E79 is the residue to notice first on this target: a single acidic side chain, in a loop, that the starting antibody surrounds with arginines. Heavy-chain R50 and R99 and light-chain R96 all form salt bridges with it. Around E79 lies a mostly greasy and aromatic surface, with V57, I67, M78 and Y81 on one side and W72, A75 and W76 on another. A polar edge runs through K32, E35, T36 and H38. The target is a bacterial protein of the papain cysteine protease family, whose members cut other proteins using a catalytic cysteine.

The binder is an antibody Fv, a heavy-chain and a light-chain variable domain. Residues are numbered sequentially along each chain, not by an antibody scheme. Every structure and effect described here is computed, resting on a structure prediction model's own judgment of the interface, and none has been measured.

Target: MAQHLNQMKGCLASGYPFIIGFAVYESFESKKVAETGHAPMPAHAEKMLGGHCVLVVGYDDAHQRFILRNSWGVAWGMEGYFTLPYGYLMDPNLSSDFWTIRLVAA

Starting design: VH: QVQLVQSGAEVKETGESLNISCKVSGNISPLNVTSWVRQMPGNGLEWMGRILMLIPDTNYRPSFQGHVTISADKSTSTAYLQWRSLKASDTAMYYCARRWREYDDDDTEPRYFAIWGQGTMVTVSS VL: EIVMTQSPLTLPVTPGAPASISCRSSQSLPNNYWLVGLDWYLQKPGQSPQLLIYLLSNRASGVPDRFSGSGSGTDFTLKISRVEAEDVGVYYCMQREEGDDFGQGTRLEIK

The predicted pose of the binder on its target:
Amino acid sequence: MAQHLNQMKGCLASGYPFIIGFAVYESFESKKVAETGHAPMPAHAEKMLGGHCVLVVGYDDAHQRFILRNSWGVAWGMEGYFTLPYGYLMDPNLSSDFWTIRLVAA
Amino acid sequence: QVQLVQSGAEVKETGESLNISCKVSGNISPLNVTSWVRQMPGNGLEWMGRILMLIPDTNYRPSFQGHVTISADKSTSTAYLQWRSLKASDTAMYYCARRWREYDDDDTEPRYFAIWGQGTMVTVSS
Amino acid sequence: EIVMTQSPLTLPVTPGAPASISCRSSQSLPNNYWLVGLDWYLQKPGQSPQLLIYLLSNRASGVPDRFSGSGSGTDFTLKISRVEAEDVGVYYCMQREEGDDFGQGTRLEIK
């Protein structure tokens, strides 16, 4: 799947979640992100901690954020879910390898 | 502000079916969770199950699985609690509760909300 | 299923006095990423429940700072530093790490 915003949103609106890998930076591992599920764009000086594969399940146009399922328990984030800015998924340095697995269990 | 509005009180007989609803007034984050909670007369709160409205994804307390069905209509932001066959022991107050996070205009961090509907009294007689 | 046990079940309090409500879980609640999925609710007479505290110690919007939550492991506490007449009702703890499980409730009364 190409990293085009309208194409990603169209896929989700049609009921097809997709897998991404994204670059995890220090701010993602913060107490605030764990509490709220609201992940910021990484600041310039942040260290990359690694990559993480997650399922993109929806979007929120009012706040320009994708909605993603994490695997770190239901108390983490918002019922185990979190959001990333649209820009996180549009930046090939921050996310990659979009997998359109139509049979992924929701 | 945002409110949950539940369908009205019901008086039913054992064996009848029932569908009660819970609708949010206004727009909230697509990432929101609705729980159904039973309060039997003179008793405390008992969680029945929940639905993540976006997917949807449904989880039940085991004692209610197979007896009730929780479902959602995303186009109307409405959650449902359904019985195929009511029992007298289903007489209770039923609440829906919805939880989500939402930004204020000036905030960069979303605030947590958990609101409850007014309740639906269900009376089941034989 | 996690059994949540509250004590006391009834709490008579003189107006202006502090109050403390205990909630114990049948198993340790996870402390991953500094989070404990433990909330507190108040159901005032004739009303629907309302959120007081979420994720152990965060006050919900509009909740006075006289309410505080704390705890770890299996032991959790809601404190009211100075009880007011409007605080009358039934207080419930709820865990939300494996399903949602409520305590049996603590009825706060003015004596």
């Amino acid at each position: 799947m190409a990293q085009h915003l309208n194409q990603m949103k169209g896929c989700l609106a049609s009921g097809y979640p997709f897998i991404i890998g994204f670059a995890v930076y220090e701010s993602f591992e913060s107490k605030k992100v764990a509490e709220t599920g609201h992940a910021p764009m990484p600041a310039h000086a942040e260290k990359m901690l690694g990559g993480h594969c997650v399922l993109v399940v929806g979007y929120d146009d009012a706040h320009q954020r994708f909605i993603l399922r994490n695997s770190w328990g239901v108390a983490w984030g918002m019922e185990g879910y979190f959001t990333l800015p649209y820009g996180y998924l549009m930046d090939p340095n921050l996310s990659s390898d979009f997998w359109t697995i139509r049979l992924v269990a929701a | 502000q945002v409110q949950l509005v539940q369908s009205g009180a019901e008086v039913k007989e054992t064996g009848e079916s029932l569908n009660i609803s819970c609708k949010v007034s206004g727009n909230i984050s697509p990432l929101n969770v609705t729980s159904w909670v039973r309060q039997m007369p003179g008793n405390g709160l008992e969680w029945m199950g929940r639905i993540l409205m976006l997917i949807p994804d449904t989880n039940y307390r085991p004692s209610f699985q197979g007896h009730v069905t929780i479902s959602a209509d995303k186009s109307t932001s409405t959650a449902y609690l359904q019985w195929r066959s009511l029992k007298a022991s289903d007489t209770a107050m039923y609440y829906c509760a919805r939880r989500w996070r939402e930004y204020d205009d000036d905030d960069t961090e979303p605030r947590y909300f958990a609101i409850w509907g007014q309740g639906t009294m269900v009376t089941v007689s034989s | 299923e996690i059994v949540m046990t509250q004590s006391p079940l009834t709490l008579p309090v003189t107006p202006g006095a502090p109050a403390s409500i205990s909630c114990r879980s049948s198993q340790s609640l996870p402390n991953n990423y500094w989070l404990v999925g433990l909330d507190w609710y108040l159901q005032k007479p004739g009303q629907s429940p309302q959120l007081l505290i979420y994720l152990l110690s965060n006050r919900a919007s509009g909740v006075p700072d006289r309410f505080s939550g704390s705890g770890s492991g299996t032991d959790f506490t809601l404190k009211i530093s100075r009880v007011e007449a409007e605080d009358v009702g039934v207080y419930y703890c709820m865990q939300r790490e494996e399903g949602d499980d409520f305590g049996q409730g603590t009825r706060l009364e003015i004596k």

In the starting design, heavy-chain P30, L31, L52, L54 and I55 cover the greasy patch, while the third heavy-chain loop (CDR-H3) reaches along the polar edge. Light-chain Y33 sits among A34, W72 and W76, and light-chain L35 and L55 lie against E35. Each round below mutates the working design, meaning the best one so far.

**Round 1: heavy-chain T108→L + light-chain L35→I + L55→D + N58→L**

Heavy-chain T108, in CDR-H3, only grazes H38. Light-chain L35 (CDR-L1) rests on A34 and E35, L55 (CDR-L2) covers E35, and N58 brushes E35. For this variant, the predicted change in affinity is a loss, so the working design stands.

In the model I35 keeps its contacts and adds A75, and L58 still brushes E35. L108 now grazes K32, but D55 has no lasting contact. Placing an acidic side chain near the acidic E35 is a plausible cost, though four mutations came together and none can be singled out.

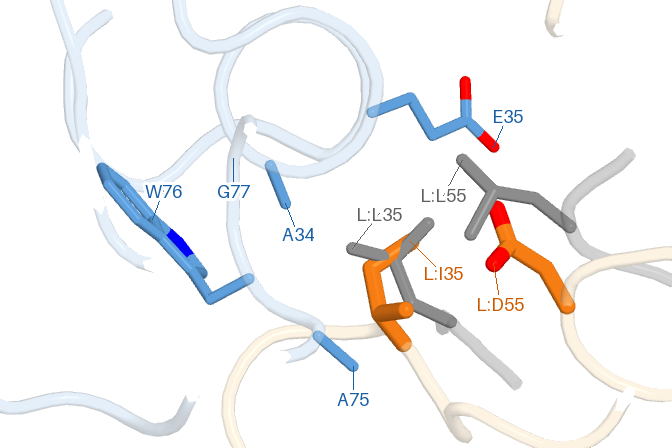
Light-chain L35→I and L55→D near target residues A34, E35, A75, W76 and G77, with the old side chains in gray, the new ones in orange and the target in blue. These views use one predicted model apiece and draw its polar contacts as dashes; the text goes by what most predictions agree on, which may be fewer bonds.

**Round 2: heavy-chain Y103→N + P110→L + light-chain N58→R + R96→S**

Heavy-chain Y103 and P110 are both in CDR-H3. Y103 lies against H38 and H63, and P110 against T36 and H38. Light-chain N58 brushes E35, and R96 (CDR-L3) is one of the arginines paired with E79. Following these mutations, the target is predicted to be bound far worse than by the working design, which is kept.

The model cannot place this variant reliably, so there are no new contacts to read. The set removes an aromatic ring and a charge that pairs with E79, and either loss could contribute.

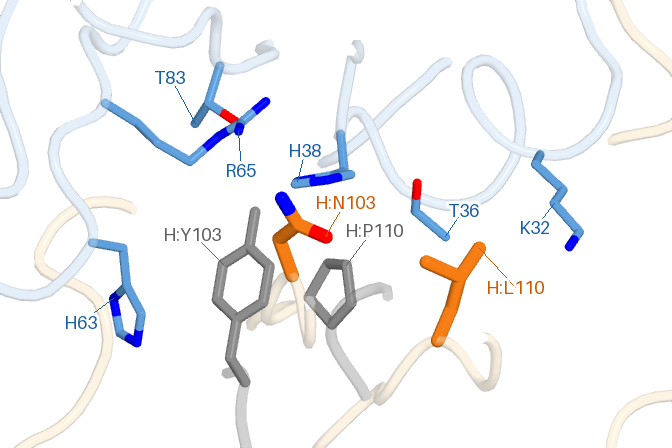
Heavy-chain Y103→N and P110→L, laid onto the earlier design's pose, near target residues K32, T36, H38, H63, R65 and T83.

**Round 3: light-chain N32→S**

Light-chain N32, in CDR-L1, has no lasting contact with the target. The N32→S variant's predicted affinity probably stays level with that of the working design, which is not replaced.

S32 makes no lasting contact either. One small polar residue replaces another away from the target, so little change is unsurprising.

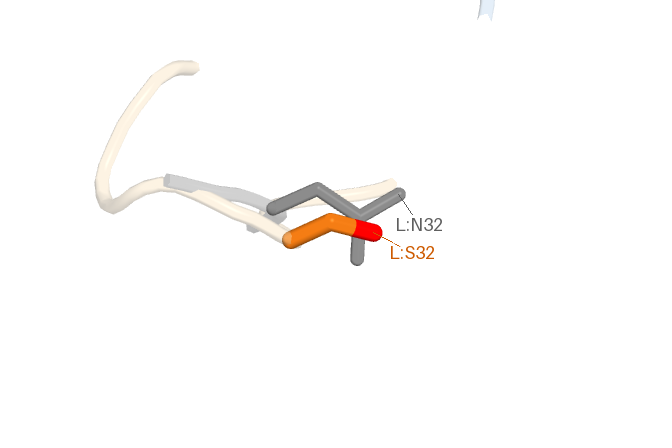
Light-chain N32→S, with no target residue close enough to be drawn.

**Round 4: heavy-chain E109→Q**

Heavy-chain E109, in CDR-H3, comes lightly near K32 and T36. With E109→Q, the predicted affinity of the binder stays about where it was, and the mutation is not carried forward.

Q109 rests more firmly on K32, while the salt bridge between heavy-chain R50 and E79 disappears from the model. Glutamine is close to glutamate in size and still polar, which may be why losing the negative charge costs so little.

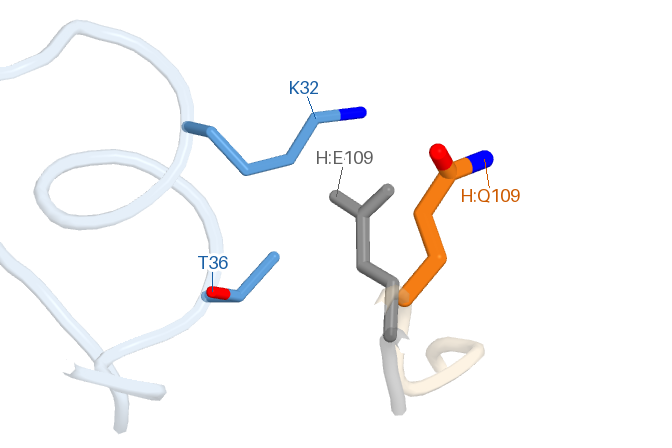
Heavy-chain E109→Q near target residues K32 and T36.

**Round 5: heavy-chain R99→Y**

Heavy-chain R99, in CDR-H3, forms a salt bridge with E79. If we introduce R99→Y, what we can expect to see is steady binding, about equal to before. The working design keeps its arginine.

Y99 gives up the salt bridge and only skims M78, and light-chain E97 loses its contact with A75. Heavy-chain R50 and light-chain R96 still pair with E79, which probably softens the loss of one charge.

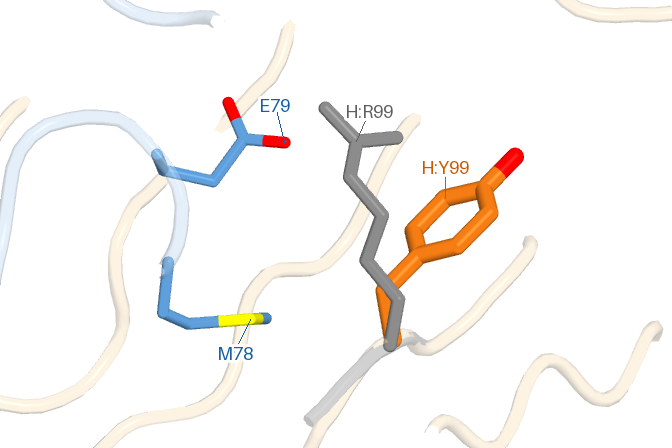
Heavy-chain R99→Y near target residues M78 and E79.

**Round 6: heavy-chain I55→Y + light-chain Y54→F + N58→M + E97→W**

Heavy-chain I55, in CDR-H2, sits on V57. Light-chain Y54, a framework residue, and N58 both brush E35, while E97 (CDR-L3) rests on A75. Should these mutations be made, recognition of the target is predicted to deteriorate, and the working design stays in place.

Y55 still covers V57 and M58 still brushes E35. F54 loses its touch on E35, and W97 trades a firm contact with A75 for a faint one with V74. These small shifts do not show which mutation is responsible.

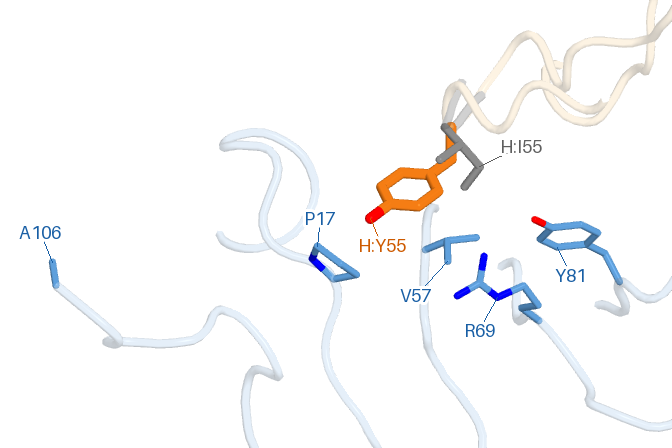
Heavy-chain I55→Y near target residues P17, V57, R69, Y81 and A106.

**Round 7: heavy-chain Y103→H**

Heavy-chain Y103 lies against H38 and H63. For the Y103→H variant, the predicted affinity is at parity with the working design, which therefore remains.

H103 keeps both contacts and adds a hydrogen bond to H38. Elsewhere, heavy-chain R101 gains a salt bridge with E35 and E102 a hydrogen bond to H63, while light-chain E97 lets go of A75. Histidine is also aromatic and polar, which fits the preserved packing. The extra polar contacts bring no predicted benefit, and the model does not show why.

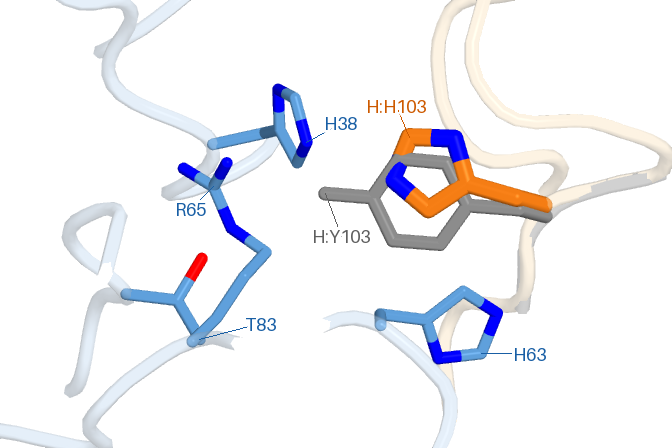
Heavy-chain Y103→H near target residues H38, H63, R65 and T83.

**Round 8: heavy-chain R99→G**

This round returns to heavy-chain R99 and its salt bridge with E79, this time removing the side chain altogether. Following R99→G, the target is predicted to be bound worse than by the working design, which is retained.

G99 barely reaches E79. Heavy-chain D57 gains a hydrogen bond to Y81 and L31 reaches T83, but L54 loses I67, P110 loses H38 and light-chain L35 loses E35. Since tyrosine was tolerated here, the likelier problem is the missing bulk, not the missing charge alone.

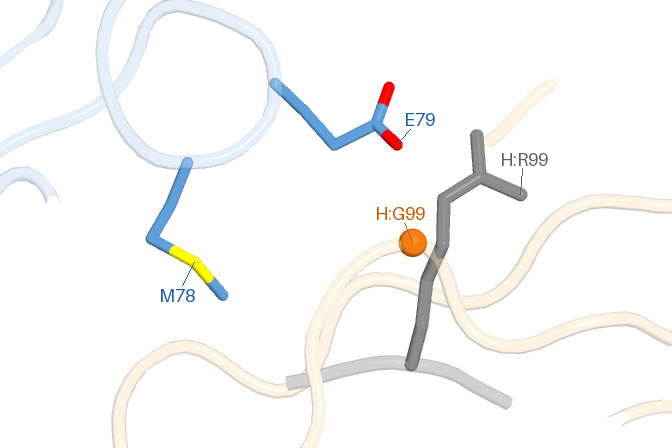
Heavy-chain R99→G near target residues M78 and E79.

**Round 9: heavy-chain R99→L + E102→M + light-chain L55→I + E97→D**

Heavy-chain R99 pairs with E79, and E102 grazes H63. Light-chain L55 covers E35, and E97 rests on A75. This variant's predicted affinity probably sinks below that of the working design, which is unchanged.

L99 only skims M78 and E79, M102 has no lasting contact, and I55 and D97 touch their neighbors more weakly than before. Heavy-chain D57 gains a hydrogen bond to Y81. Leucine cannot replace arginine's charge, but the blame may be shared among all four mutations.

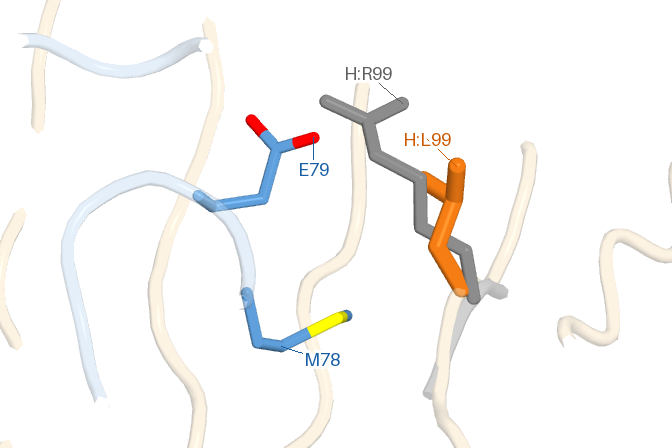
Heavy-chain R99→L near target residues M78 and E79.

**Round 10: heavy-chain L31→R + L54→Y + R99→Y + light-chain L55→M**

Heavy-chain L31 (CDR-H1) lies on I67, M78 and Y81, and L54 (CDR-H2) on V57 and I67. R99 pairs with E79, and light-chain L55 covers E35. With these mutations, the predicted affinity of the binder for the target falls sharply, and none is adopted.

The model has no trustworthy placement for this variant, so its contacts cannot be described. R99→Y alone was tolerated, which points to the other three or to the combination. Putting a charged arginine where leucine met a greasy surface is a reasonable suspect.

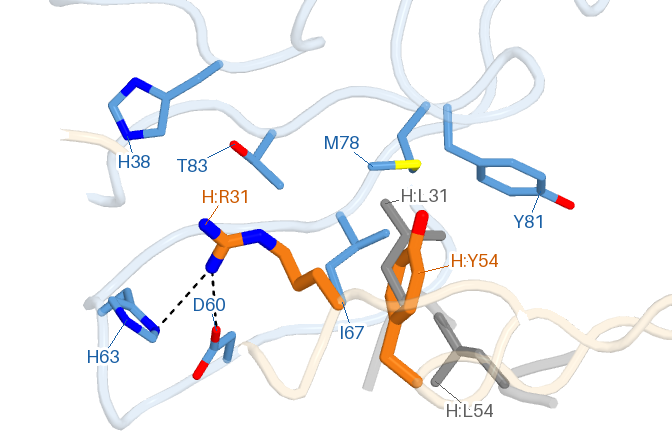
Heavy-chain L31→R and L54→Y near target residues H38, D60, H63, I67, M78, Y81 and T83.

**Round 11: light-chain Y54→V**

Light-chain Y54, in the framework, brushes E35. If we introduce Y54→V, what we can expect to see is looser binding, so the tyrosine stays in the working design.

V54 no longer touches E35. Heavy-chain L52 gains E79 and D57 gains a hydrogen bond to Y81, but heavy-chain Y103 loses H63, P110 loses H38 and light-chain E97 loses A75. Valine is smaller and has no aromatic ring, so it probably supports this edge less well.

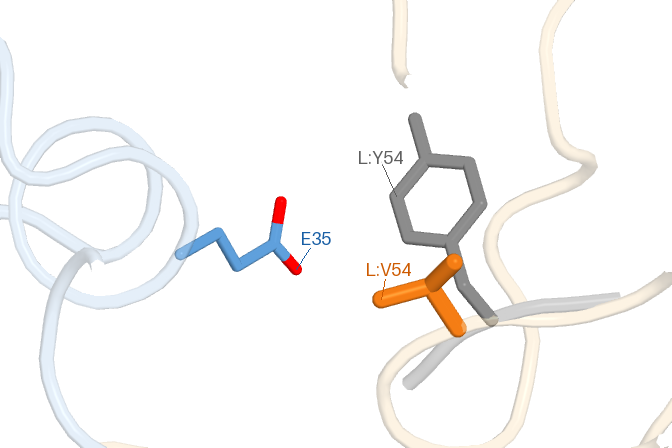
Light-chain Y54→V near target residue E35.

**Round 12: heavy-chain R101→Y**

Heavy-chain R101, in CDR-H3, rests on T36, and its side chain hydrogen-bonds to the backbone of E35. Should R101→Y be made, recognition of the target is predicted to improve greatly. The mutation is carried forward, and the working design now has Y101.

Y101 hydrogen-bonds to E35 and lies against E35, T36 and M78. Heavy-chain L52 gains E79, and D57 now both packs against Y81 and hydrogen-bonds to it. In exchange, L31 loses I67, I55 loses V57 and Y103 loses H63. The likely advantage is that tyrosine joins a broad aromatic ring to a polar hydroxyl, suiting a spot where greasy M78 lies near polar E35 and T36.

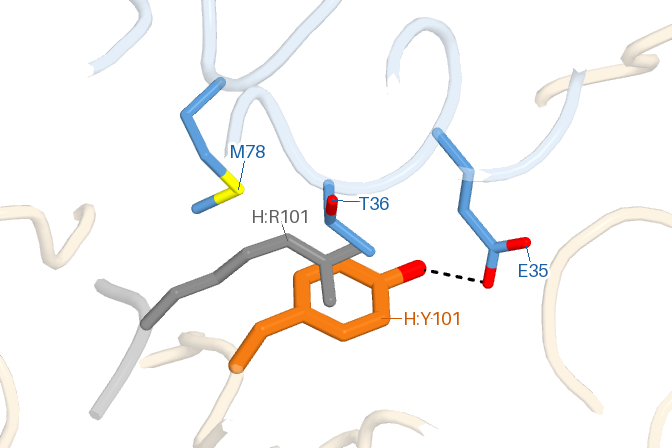
Heavy-chain R101→Y near target residues E35, T36 and M78.

**Round 13: heavy-chain L52→F + E102→D + Y103→S + light-chain N32→S**

In the new working design, heavy-chain L52 (CDR-H2) lies on E79 and Y81, and Y103 on H38. E102 has no lasting contact, and light-chain N32 merely grazes W72. For this variant, the predicted change in affinity is a gain. All four mutations are carried forward.

F52 keeps E79 and Y81 and adds M78. S103 keeps H38 and adds T36, D102 remains without a lasting contact, and S32 grazes A75. Heavy-chain P30 gains H63 and T83 and L31 gains G37, while V33 loses E79. Phenylalanine's larger greasy surface is a plausible source of the gain, but the four mutations were never separated in this background.

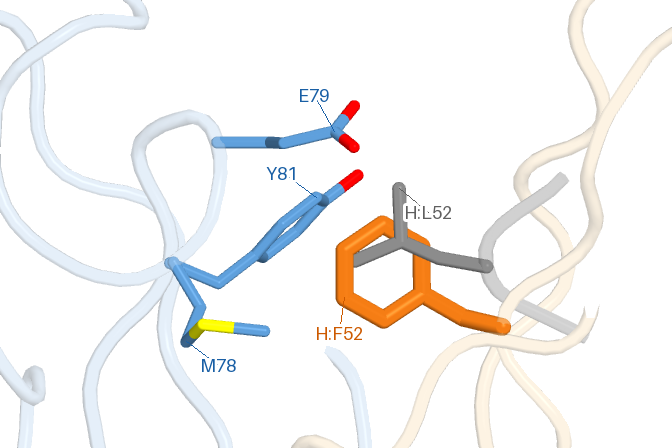
Heavy-chain L52→F near target residues M78, E79 and Y81.

**Round 14: heavy-chain L31→F**

Heavy-chain L31 now touches G37, M78, Y81, F82 and T83. Following L31→F, the target is predicted to be bound worse than by the working design, which keeps its leucine.

The whole pose shifts. F31 holds M78 and T83 and picks up I67, but loses G37, Y81 and F82. Neighboring P30 gives up H63, I67 and T83. Heavy-chain V33 gains M78, and Y101 hydrogen-bonds to the backbone of E35, without making up the difference. Phenylalanine is probably too large for the space that leucine fills.

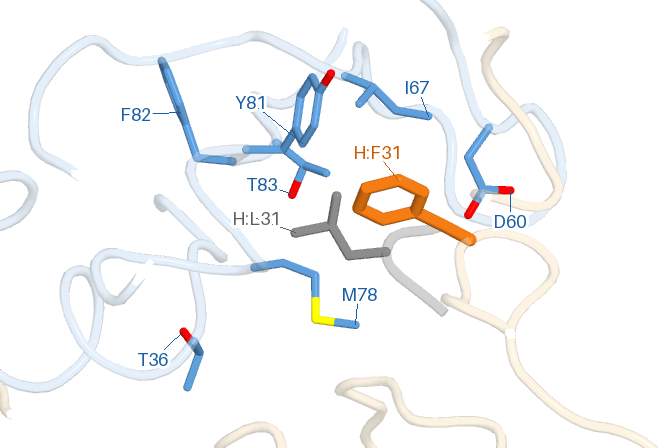
Heavy-chain L31→F near target residues T36, D60, I67, M78, Y81, F82 and T83.

**Round 15: heavy-chain I55→F + S103→I + D104→L + D107→A**

Heavy-chain I55 now covers V57, I67 and Y81, and S103 lies on T36 and H38. D104 grazes K32 and H38, and D107 grazes K32. This variant's predicted affinity probably sinks far below that of the working design, which is kept.

F55 holds V57 and reaches P17, but loses I67 and Y81. I103 keeps its contacts, while L104 and A107 have no lasting ones. P30 loses H63 and T83, and L31 loses G37. Removing two negative charges near the positive K32 may add to the cost, though the set does not isolate any one mutation.

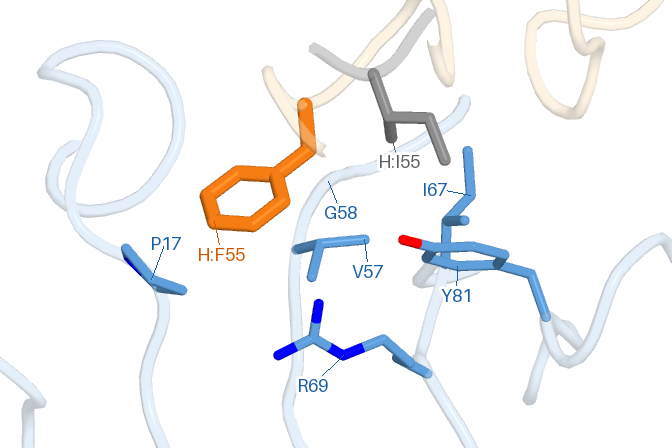
Heavy-chain I55→F near target residues P17, V57, G58, I67, R69 and Y81.

**Round 16: heavy-chain L31→N + I55→T + R99→F + Y101→F**

Heavy-chain L31 touches G37, M78, Y81, F82 and T83, and I55 covers V57, I67 and Y81. R99 pairs with E79, while Y101 hydrogen-bonds to E35 and lies on E35, T36 and M78. With these mutations, the predicted affinity of the binder falls steeply, and the working design is left as it is.

The pose shifts again. N31 reaches only I67 and M78, T55 loses I67, and F99 just skims M78. F101 keeps all its packing but, lacking the hydroxyl, loses the hydrogen bond. Less greasy surface at 31 and 55 and fewer polar contacts at 99 and 101 could all contribute, in proportions the model does not reveal.

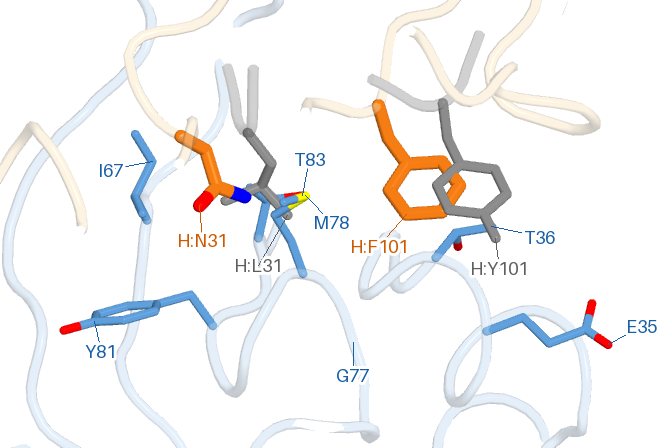
Heavy-chain L31→N and Y101→F near target residues E35, T36, I67, G77, M78, Y81 and T83.

**The best design and what this target wants**

The best design is the one from round 13. It differs from the start by heavy-chain R101→Y, L52→F, E102→D and Y103→S and light-chain N32→S, and is predicted to bind far better than the starting design.

Final design: VH: QVQLVQSGAEVKETGESLNISCKVSGNISPLNVTSWVRQMPGNGLEWMGRIFMLIPDTNYRPSFQGHVTISADKSTSTAYLQWRSLKASDTAMYYCARRWYDSDDDDTEPRYFAIWGQGTMVTVSS VL: EIVMTQSPLTLPVTPGAPASISCRSSQSLPNSYWLVGLDWYLQKPGQSPQLLIYLLSNRASGVPDRFSGSGSGTDFTLKISRVEAEDVGVYYCMQREEGDDFGQGTRLEIK

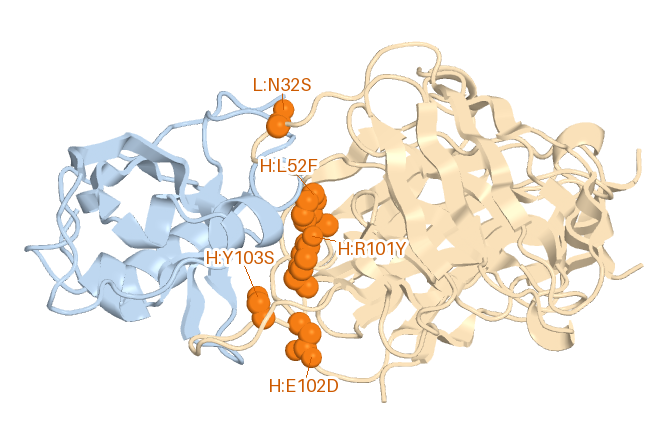
The whole final complex, with the target in pale blue, the binder in pale orange, and the side chains that differ from the start shown as orange spheres.

The clearest preference in the predictions is for tyrosine at heavy-chain 101, where a ring can cover T36 and M78 while a hydroxyl serves E35. It is the only improvement traced to a single mutation. The greasy patch favors leucine at heavy-chain 31, since phenylalanine alone is predicted to weaken binding, and arginine and asparagine appear only in sets that do much worse. Phenylalanine at 52 looks promising beside M78 and Y81, though it arrived with other mutations. Isoleucine at 55 is the safe choice, as tyrosine, phenylalanine and threonine all came in losing sets, never alone.

Around E79, the predictions favor keeping positive charge, but not equally at every position. Heavy-chain 99 tolerates tyrosine but not glycine, so a sizeable side chain seems to matter there. Light-chain R96 was replaced only within a much worse set, which makes it sensible to keep but not proven essential.

Along the polar edge, heavy-chain 103 is forgiving: histidine matches tyrosine, and serine belongs to the best design. Heavy-chain 109 accepts glutamine. The aspartates at 104 and 107, near K32, are best left alone until tested singly. On the light chain, tyrosine at 54 is worth keeping, as is leucine at 55, whose replacements all came in losing sets.

What to avoid, then, is shrinking heavy-chain 99 to glycine, enlarging heavy-chain 31, or trading away light-chain Y54. More contacts alone are not a reliable guide either, since Y103→H adds several with no predicted gain.